Client: A tryptophan sits in a loop at this site on a GNAT family N-acetyltransferase from Micromonosporaceae. What suits the surface around it?

The target sequence is: MEPPEMINVGDVVLKRWEPAWADHATMAVRELLPELKPFLPWATDAYDVEASRAFIEMSIANWDNGTAFNYGIFTGAGDFAGGIGLMTRMGPGVLEIGYWMRTAFTGRGYMTTAVEALTRVALTLPGIERVAIRHDVANAASAAVAAKAGFVEAGRVQSEPEAPGETGTEIISERRATQGF

The starting minibinder is: SSRREELLERFLNFMLAPMIFGFDSSGRAAAGNAVDFFFDKFNPDDDDDDDEELRRLFRRLALRLLRRRR

Consultant: Every structure here is predicted, and every outcome is computed from those structures rather than measured.

Client: Round one changes binder Arg68 to Ile, in helix 3.

Consultant: The starting design has no reliable placement, so the arginine has no assignable partners. The variant ranks about the same and is dropped. Its placement is also uncertain, leaving no contacts to interpret.

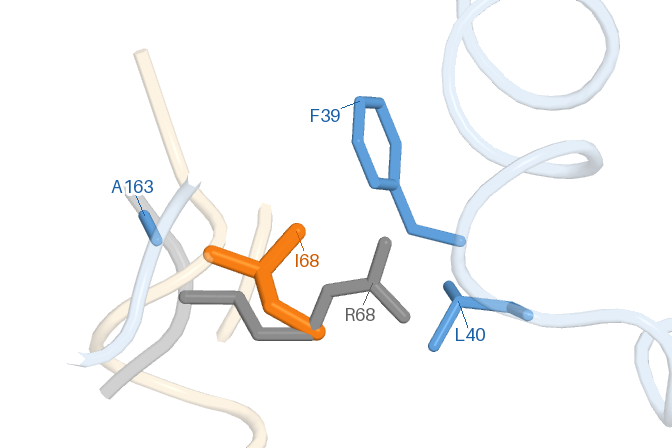
Arg68 to Ile near target Phe39, Leu40 and Ala163, with the old side chain gray, the new one orange and target residues blue. Throughout, dashed lines are the polar contacts of just the one model drawn; the text goes by what most predictions agree on, which may be fewer bonds.

Client: What about Pro18 to Val, in helix 1?

Consultant: The proline's partners are equally unknown. This variant ranks far better and becomes the working design. Valine only grazes target Phe55 and Met58, so the gain probably comes from the helix itself: proline lacks the backbone hydrogen that helical bonding needs.

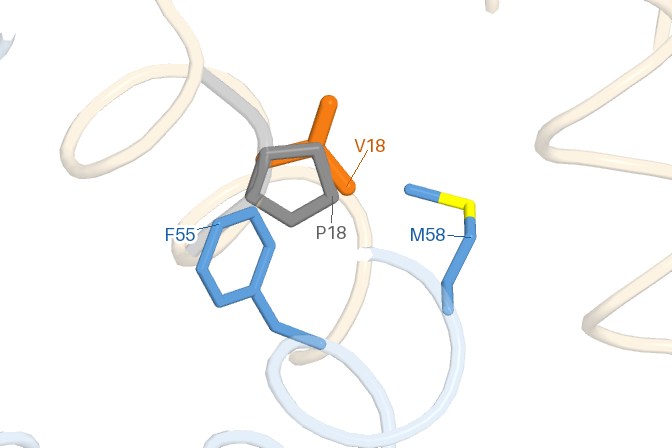
Pro18 to Val beside target Phe55 and Met58.

Client: And Gly22 to Ser, in the following loop?

Consultant: Glycine brushes target Phe55, Asn70 and Trp100. The ranking holds level, so glycine stays. Serine's backbone hydrogen-bonds to Trp100, but binder Arg70 loses that same partner, perhaps offsetting the gain.

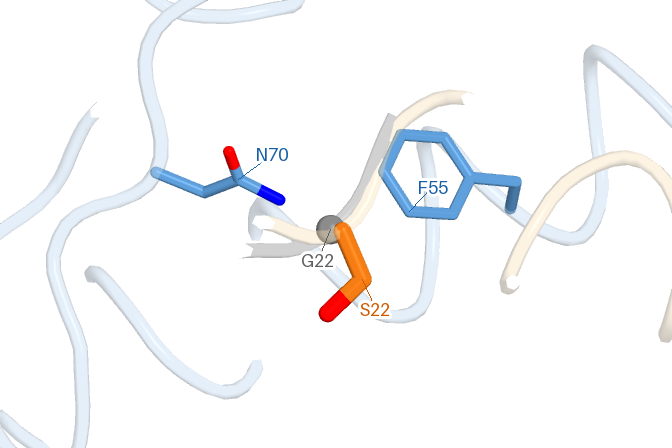
Gly22 to Ser near target Phe55 and Asn70.

Client: Arg10 to Lys, in helix 1?

Consultant: The arginine has no consistent partner at this stage. Predicted binding is essentially unchanged, and arginine remains. Lysine forms a salt bridge with target Glu50, but contacts slip elsewhere, which may cancel any benefit.

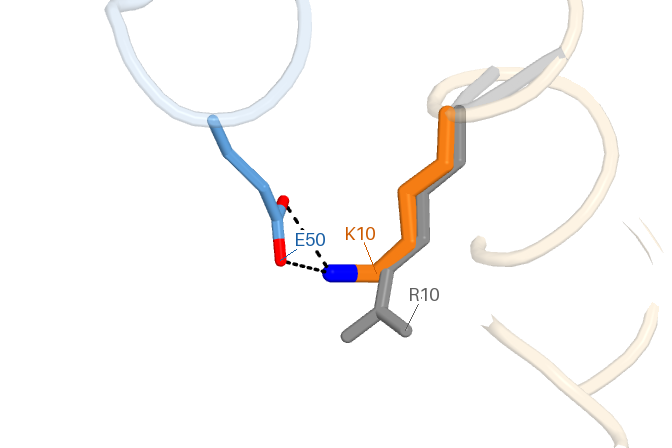
Arg10 to Lys with target Glu50.

Client: How do Met19 to Val and Ile20 to Tyr fare together?

Consultant: In helix 1, methionine rests against target Leu40 and Trp42, while isoleucine meets Val29, Leu32 and Leu36 and bonds through its backbone to Trp100. The modelled interaction gets weaker, so both are discarded. Valine keeps only Trp42, and tyrosine touches Val29, Leu32 and Trp100, losing Leu36 and the bond. Either may fit this nonpolar patch less well.

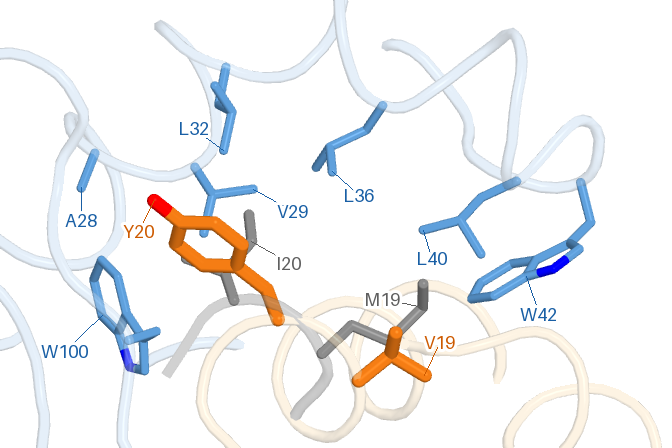
Met19 to Val and Ile20 to Tyr among target Val29, Leu32, Leu36, Leu40, Trp42 and Trp100.

Client: Leu12 to Ile in helix 1, with Ala34 to Leu in helix 2?

Consultant: Leu12 lies against target Trp42, and Ala34 just reaches target Met58. The pair ranks about the same and isn't kept. Isoleucine retains Trp42 and the new leucine settles against Met58, but binder Phe14 loses target Phe55, suggesting an even trade.

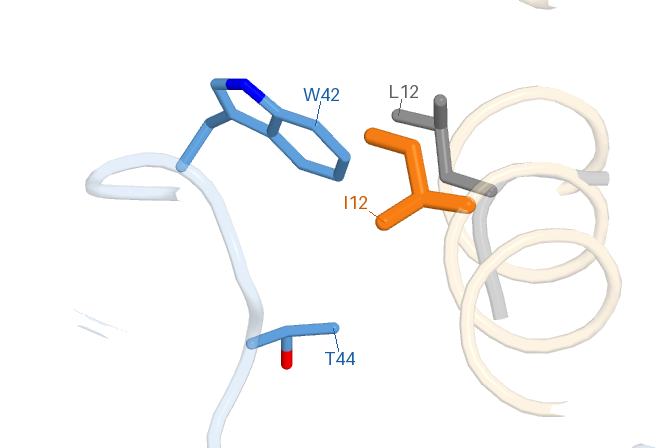
Leu12 to Ile beside target Trp42 and Thr44.

Client: Phe23 to Ala in the loop, with Gly27 to His in helix 2?

Consultant: Phenylalanine covers target Phe69, Asn70, Ile84 through Met87, and Gly98; glycine has no stable partner. The design is predicted to bind far more tightly, and both substitutions carry forward. Alanine sits against target Gly83 and Ile84 and makes a backbone-to-backbone hydrogen bond with Tyr99. Histidine touches and hydrogen-bonds to target Glu162. Binder Ser25 also gains a bond to target Glu96, and binder Arg10 a salt bridge to target Glu50. Removing the ring may let the loop settle against the target's strand, though neither substitution is tested alone.

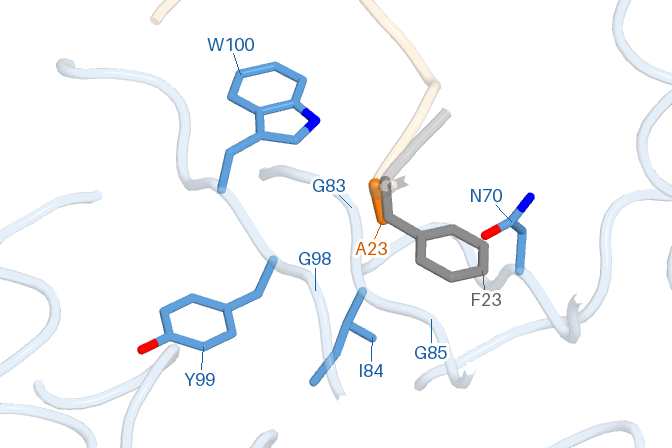
Phe23 to Ala near target Asn70, Gly83, Ile84 and Tyr99.

Client: What does Arg69 to Phe do in helix 3?

Consultant: Arginine only skims target Trp100. The modelled interaction gets stronger, and phenylalanine joins the working design. Its ring lies against target Leu36 and Trp100, nonpolar neighbors that probably suit it better than a charge.

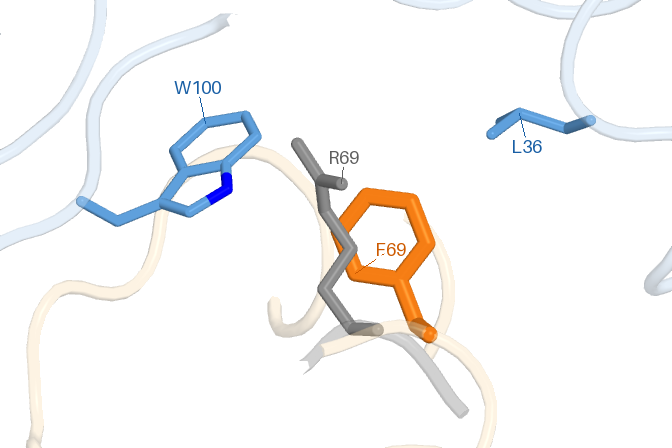
Arg69 to Phe with target Leu36 and Trp100.

Client: Leu16 to Lys in helix 1, plus Arg67 to Asn in helix 3?

Consultant: Leucine contacts target Trp42, Ala43 and Tyr47. Arginine meets target Glu162 and Ala163, bonding to the Glu162 backbone. This round ranks better, so both are kept. Lysine runs along target Leu33, Leu36, Leu40 and Tyr47 and hydrogen-bonds to the backbones of Thr44 and Ala46, a plausible match for a greasy stem with a polar tip. Asparagine preserves arginine's contacts, while binder His27 loses contacts with Glu162. Lysine's contacts change more, but the credit can't be divided.

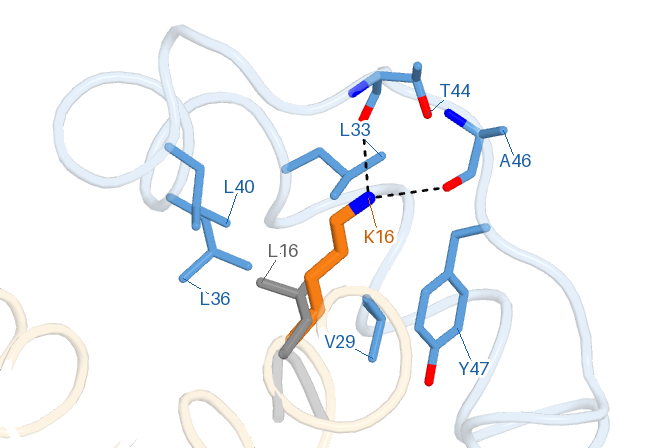
Leu16 to Lys among target Leu33, Leu36, Leu40, Thr44, Ala46 and Tyr47.

Client: Phe14 to Ile, together with Arg68 to Lys?

Consultant: From helix 1, phenylalanine touches target Ala54, Phe55 and Met58; the arginine now leans on target Phe39. The variant is predicted to bind more weakly and is set aside. Lysine keeps Phe39, but isoleucine reaches only target Ala51 and Ala54. Losing the ring's broad contact is a likely, though unisolated, cause.

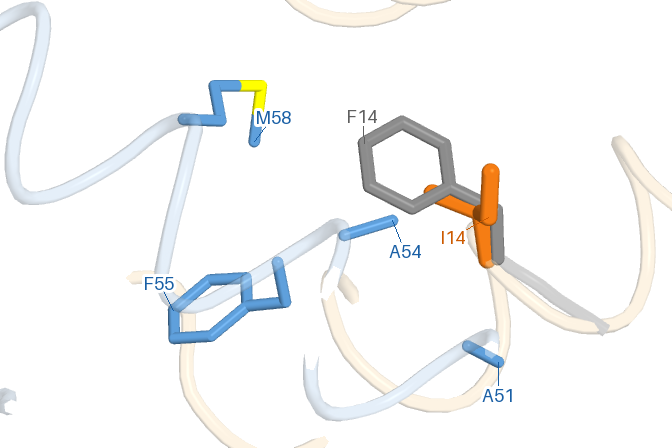
Phe14 to Ile near target Ala51, Ala54, Phe55 and Met58.

Client: Ala17 to Trp, in helix 1?

Consultant: Alanine sits against target Phe55. The design ranks worse, so alanine stays. Tryptophan touches target Ala25, Thr26, Val29, Ala51, Ser52 and Phe55, yet binder Lys16 loses target Leu33 and Leu36. The bulk probably displaces well-placed neighbors.

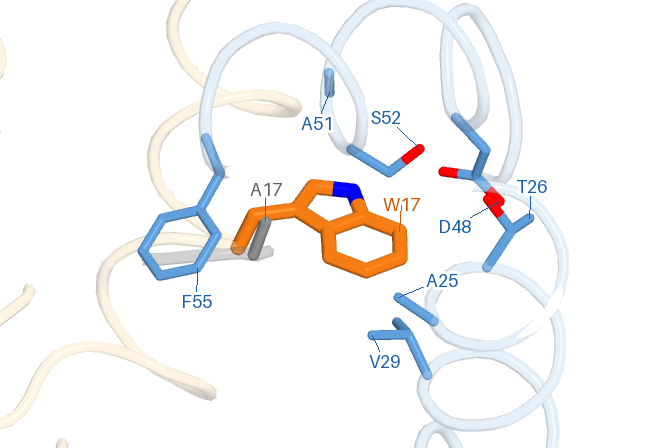
Ala17 to Trp among target Ala25, Thr26, Val29, Ala51, Ser52 and Phe55.

Client: And Ser25 to Asp, in the loop?

Consultant: Serine hydrogen-bonds to target Arg89 and Glu96. The ranking hardly moves, and serine is retained. Aspartate instead touches target Gly98 and bonds to the Tyr99 backbone, apparently a comparable polar arrangement.

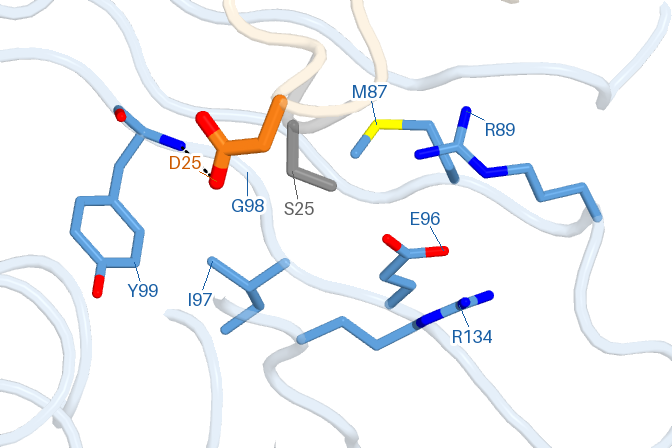
Ser25 to Asp near target Arg89, Glu96, Gly98 and Tyr99.

Client: Asn13 to Met in helix 1, with Asn67 to Leu?

Consultant: Asn13 contacts target Tyr47; Asn67 touches target Glu162 and Ala163 and bonds to the former's backbone. Predicted binding stays level, so neither is adopted. Methionine adds target Ala46, while leucine keeps both neighbors without the bond. The effects may be small or may cancel.

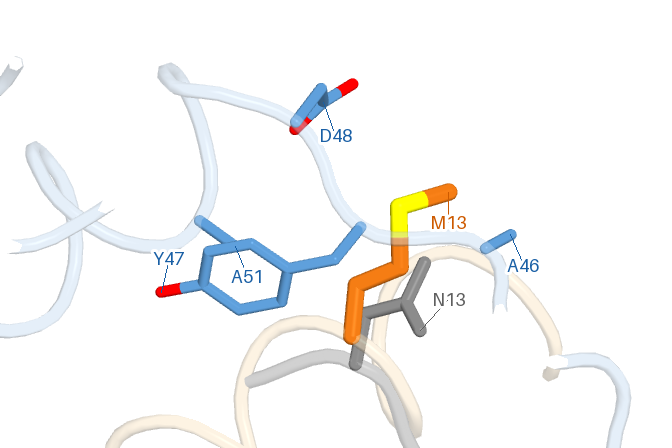
Asn13 to Met beside target Ala46 and Tyr47.

Client: Arg28 to Gln, in helix 2?

Consultant: Arginine lies against target Glu162 in a salt bridge. The modelled interaction is about as strong, and the working design stands. Glutamine scarcely reaches Glu162, suggesting the bridge contributes little.

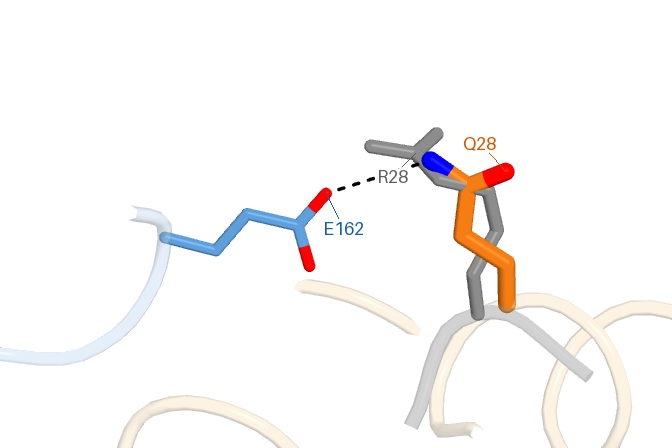
Arg28 to Gln with target Glu162.

Client: What about Asp24 to Ser, in the loop?

Consultant: Aspartate touches target Met87 and pairs with the charge of Arg89. The variant ranks much the same and isn't carried forward. Serine only brushes target Met87 and Gly98, so this salt bridge also looks dispensable.

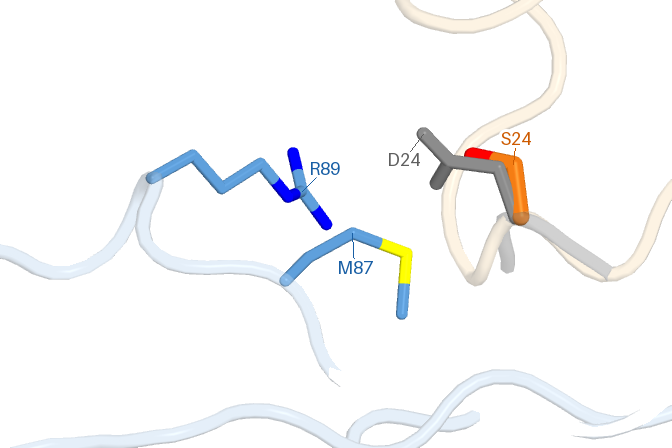
Asp24 to Ser near target Met87 and Arg89.

Client: Phe14 to Tyr, along with Ser25 to Tyr?

Consultant: Phenylalanine contacts target Ala54, Phe55 and Met58, and serine bonds to target Arg89 and Glu96. The modelled interaction gets far weaker, and both are rejected. Binder Tyr14 keeps only Ala54, while binder Tyr25 merely grazes target Tyr99 and Trp100. A hydroxyl in a nonpolar patch, a crowded loop, or both could be responsible.

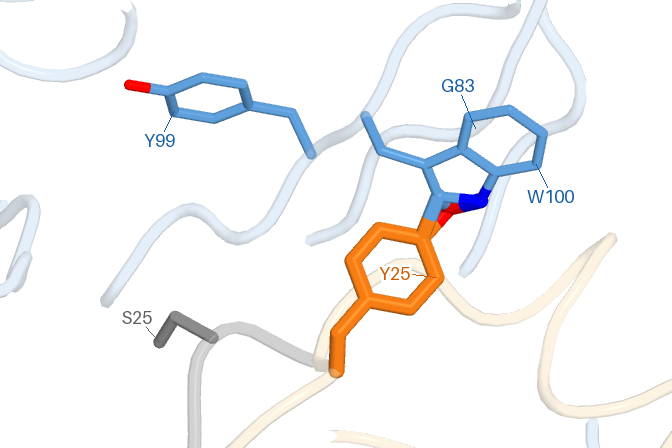
Ser25 to Tyr near target Gly83, Tyr99 and Trp100, with the old binder laid onto the new pose.

Client: Which design comes out best overall?

Consultant: The one carrying Pro18 to Val, Phe23 to Ala, Gly27 to His, Arg69 to Phe, Leu16 to Lys and Arg67 to Asn. It ranks far better than the start, with a confidently predicted interface.

Its sequence is: SSRREELLERFLNFMKAVMIFGADSSHRAAAGNAVDFFFDKFNPDDDDDDDEELRRLFRRLALRLLNRFR

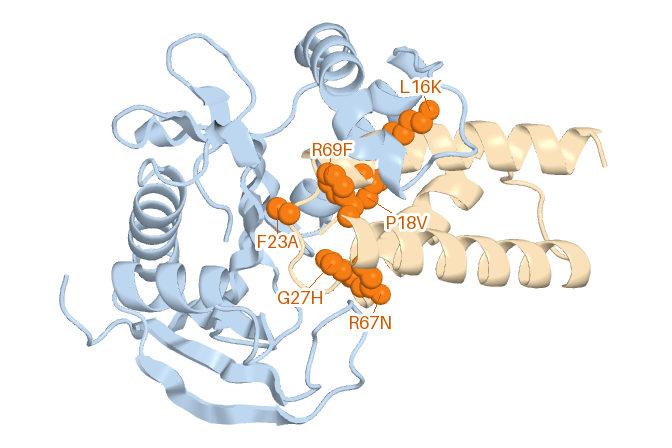
The final complex, with the target pale blue, the binder pale orange and side chains that differ from the start as orange spheres.

Client: So what does this target want from a binder?

Consultant: The predictions favor a proline-free first helix with a largely nonpolar face. Binder Phe14 covers target Phe55 and Met58, binder Leu12 meets target Trp42, and binder Met19, Ile20 and Phe21 fill the patch around target Val29, Leu32 and Leu36. They also favor a small residue at binder position 17, an aromatic ring at 69 against target Trp100 and, from paired substitutions, lysine at 16 and alanine at 23, whose backbone bonds to target Tyr99. Small polar residues suit binder positions 24 and 25, while the salt bridges from 24 and 28 seem optional.

They disfavor tryptophan at 17 and, less certainly because the substitutions come paired, valine at 19, tyrosine at 20 or 25, and replacing Phe14.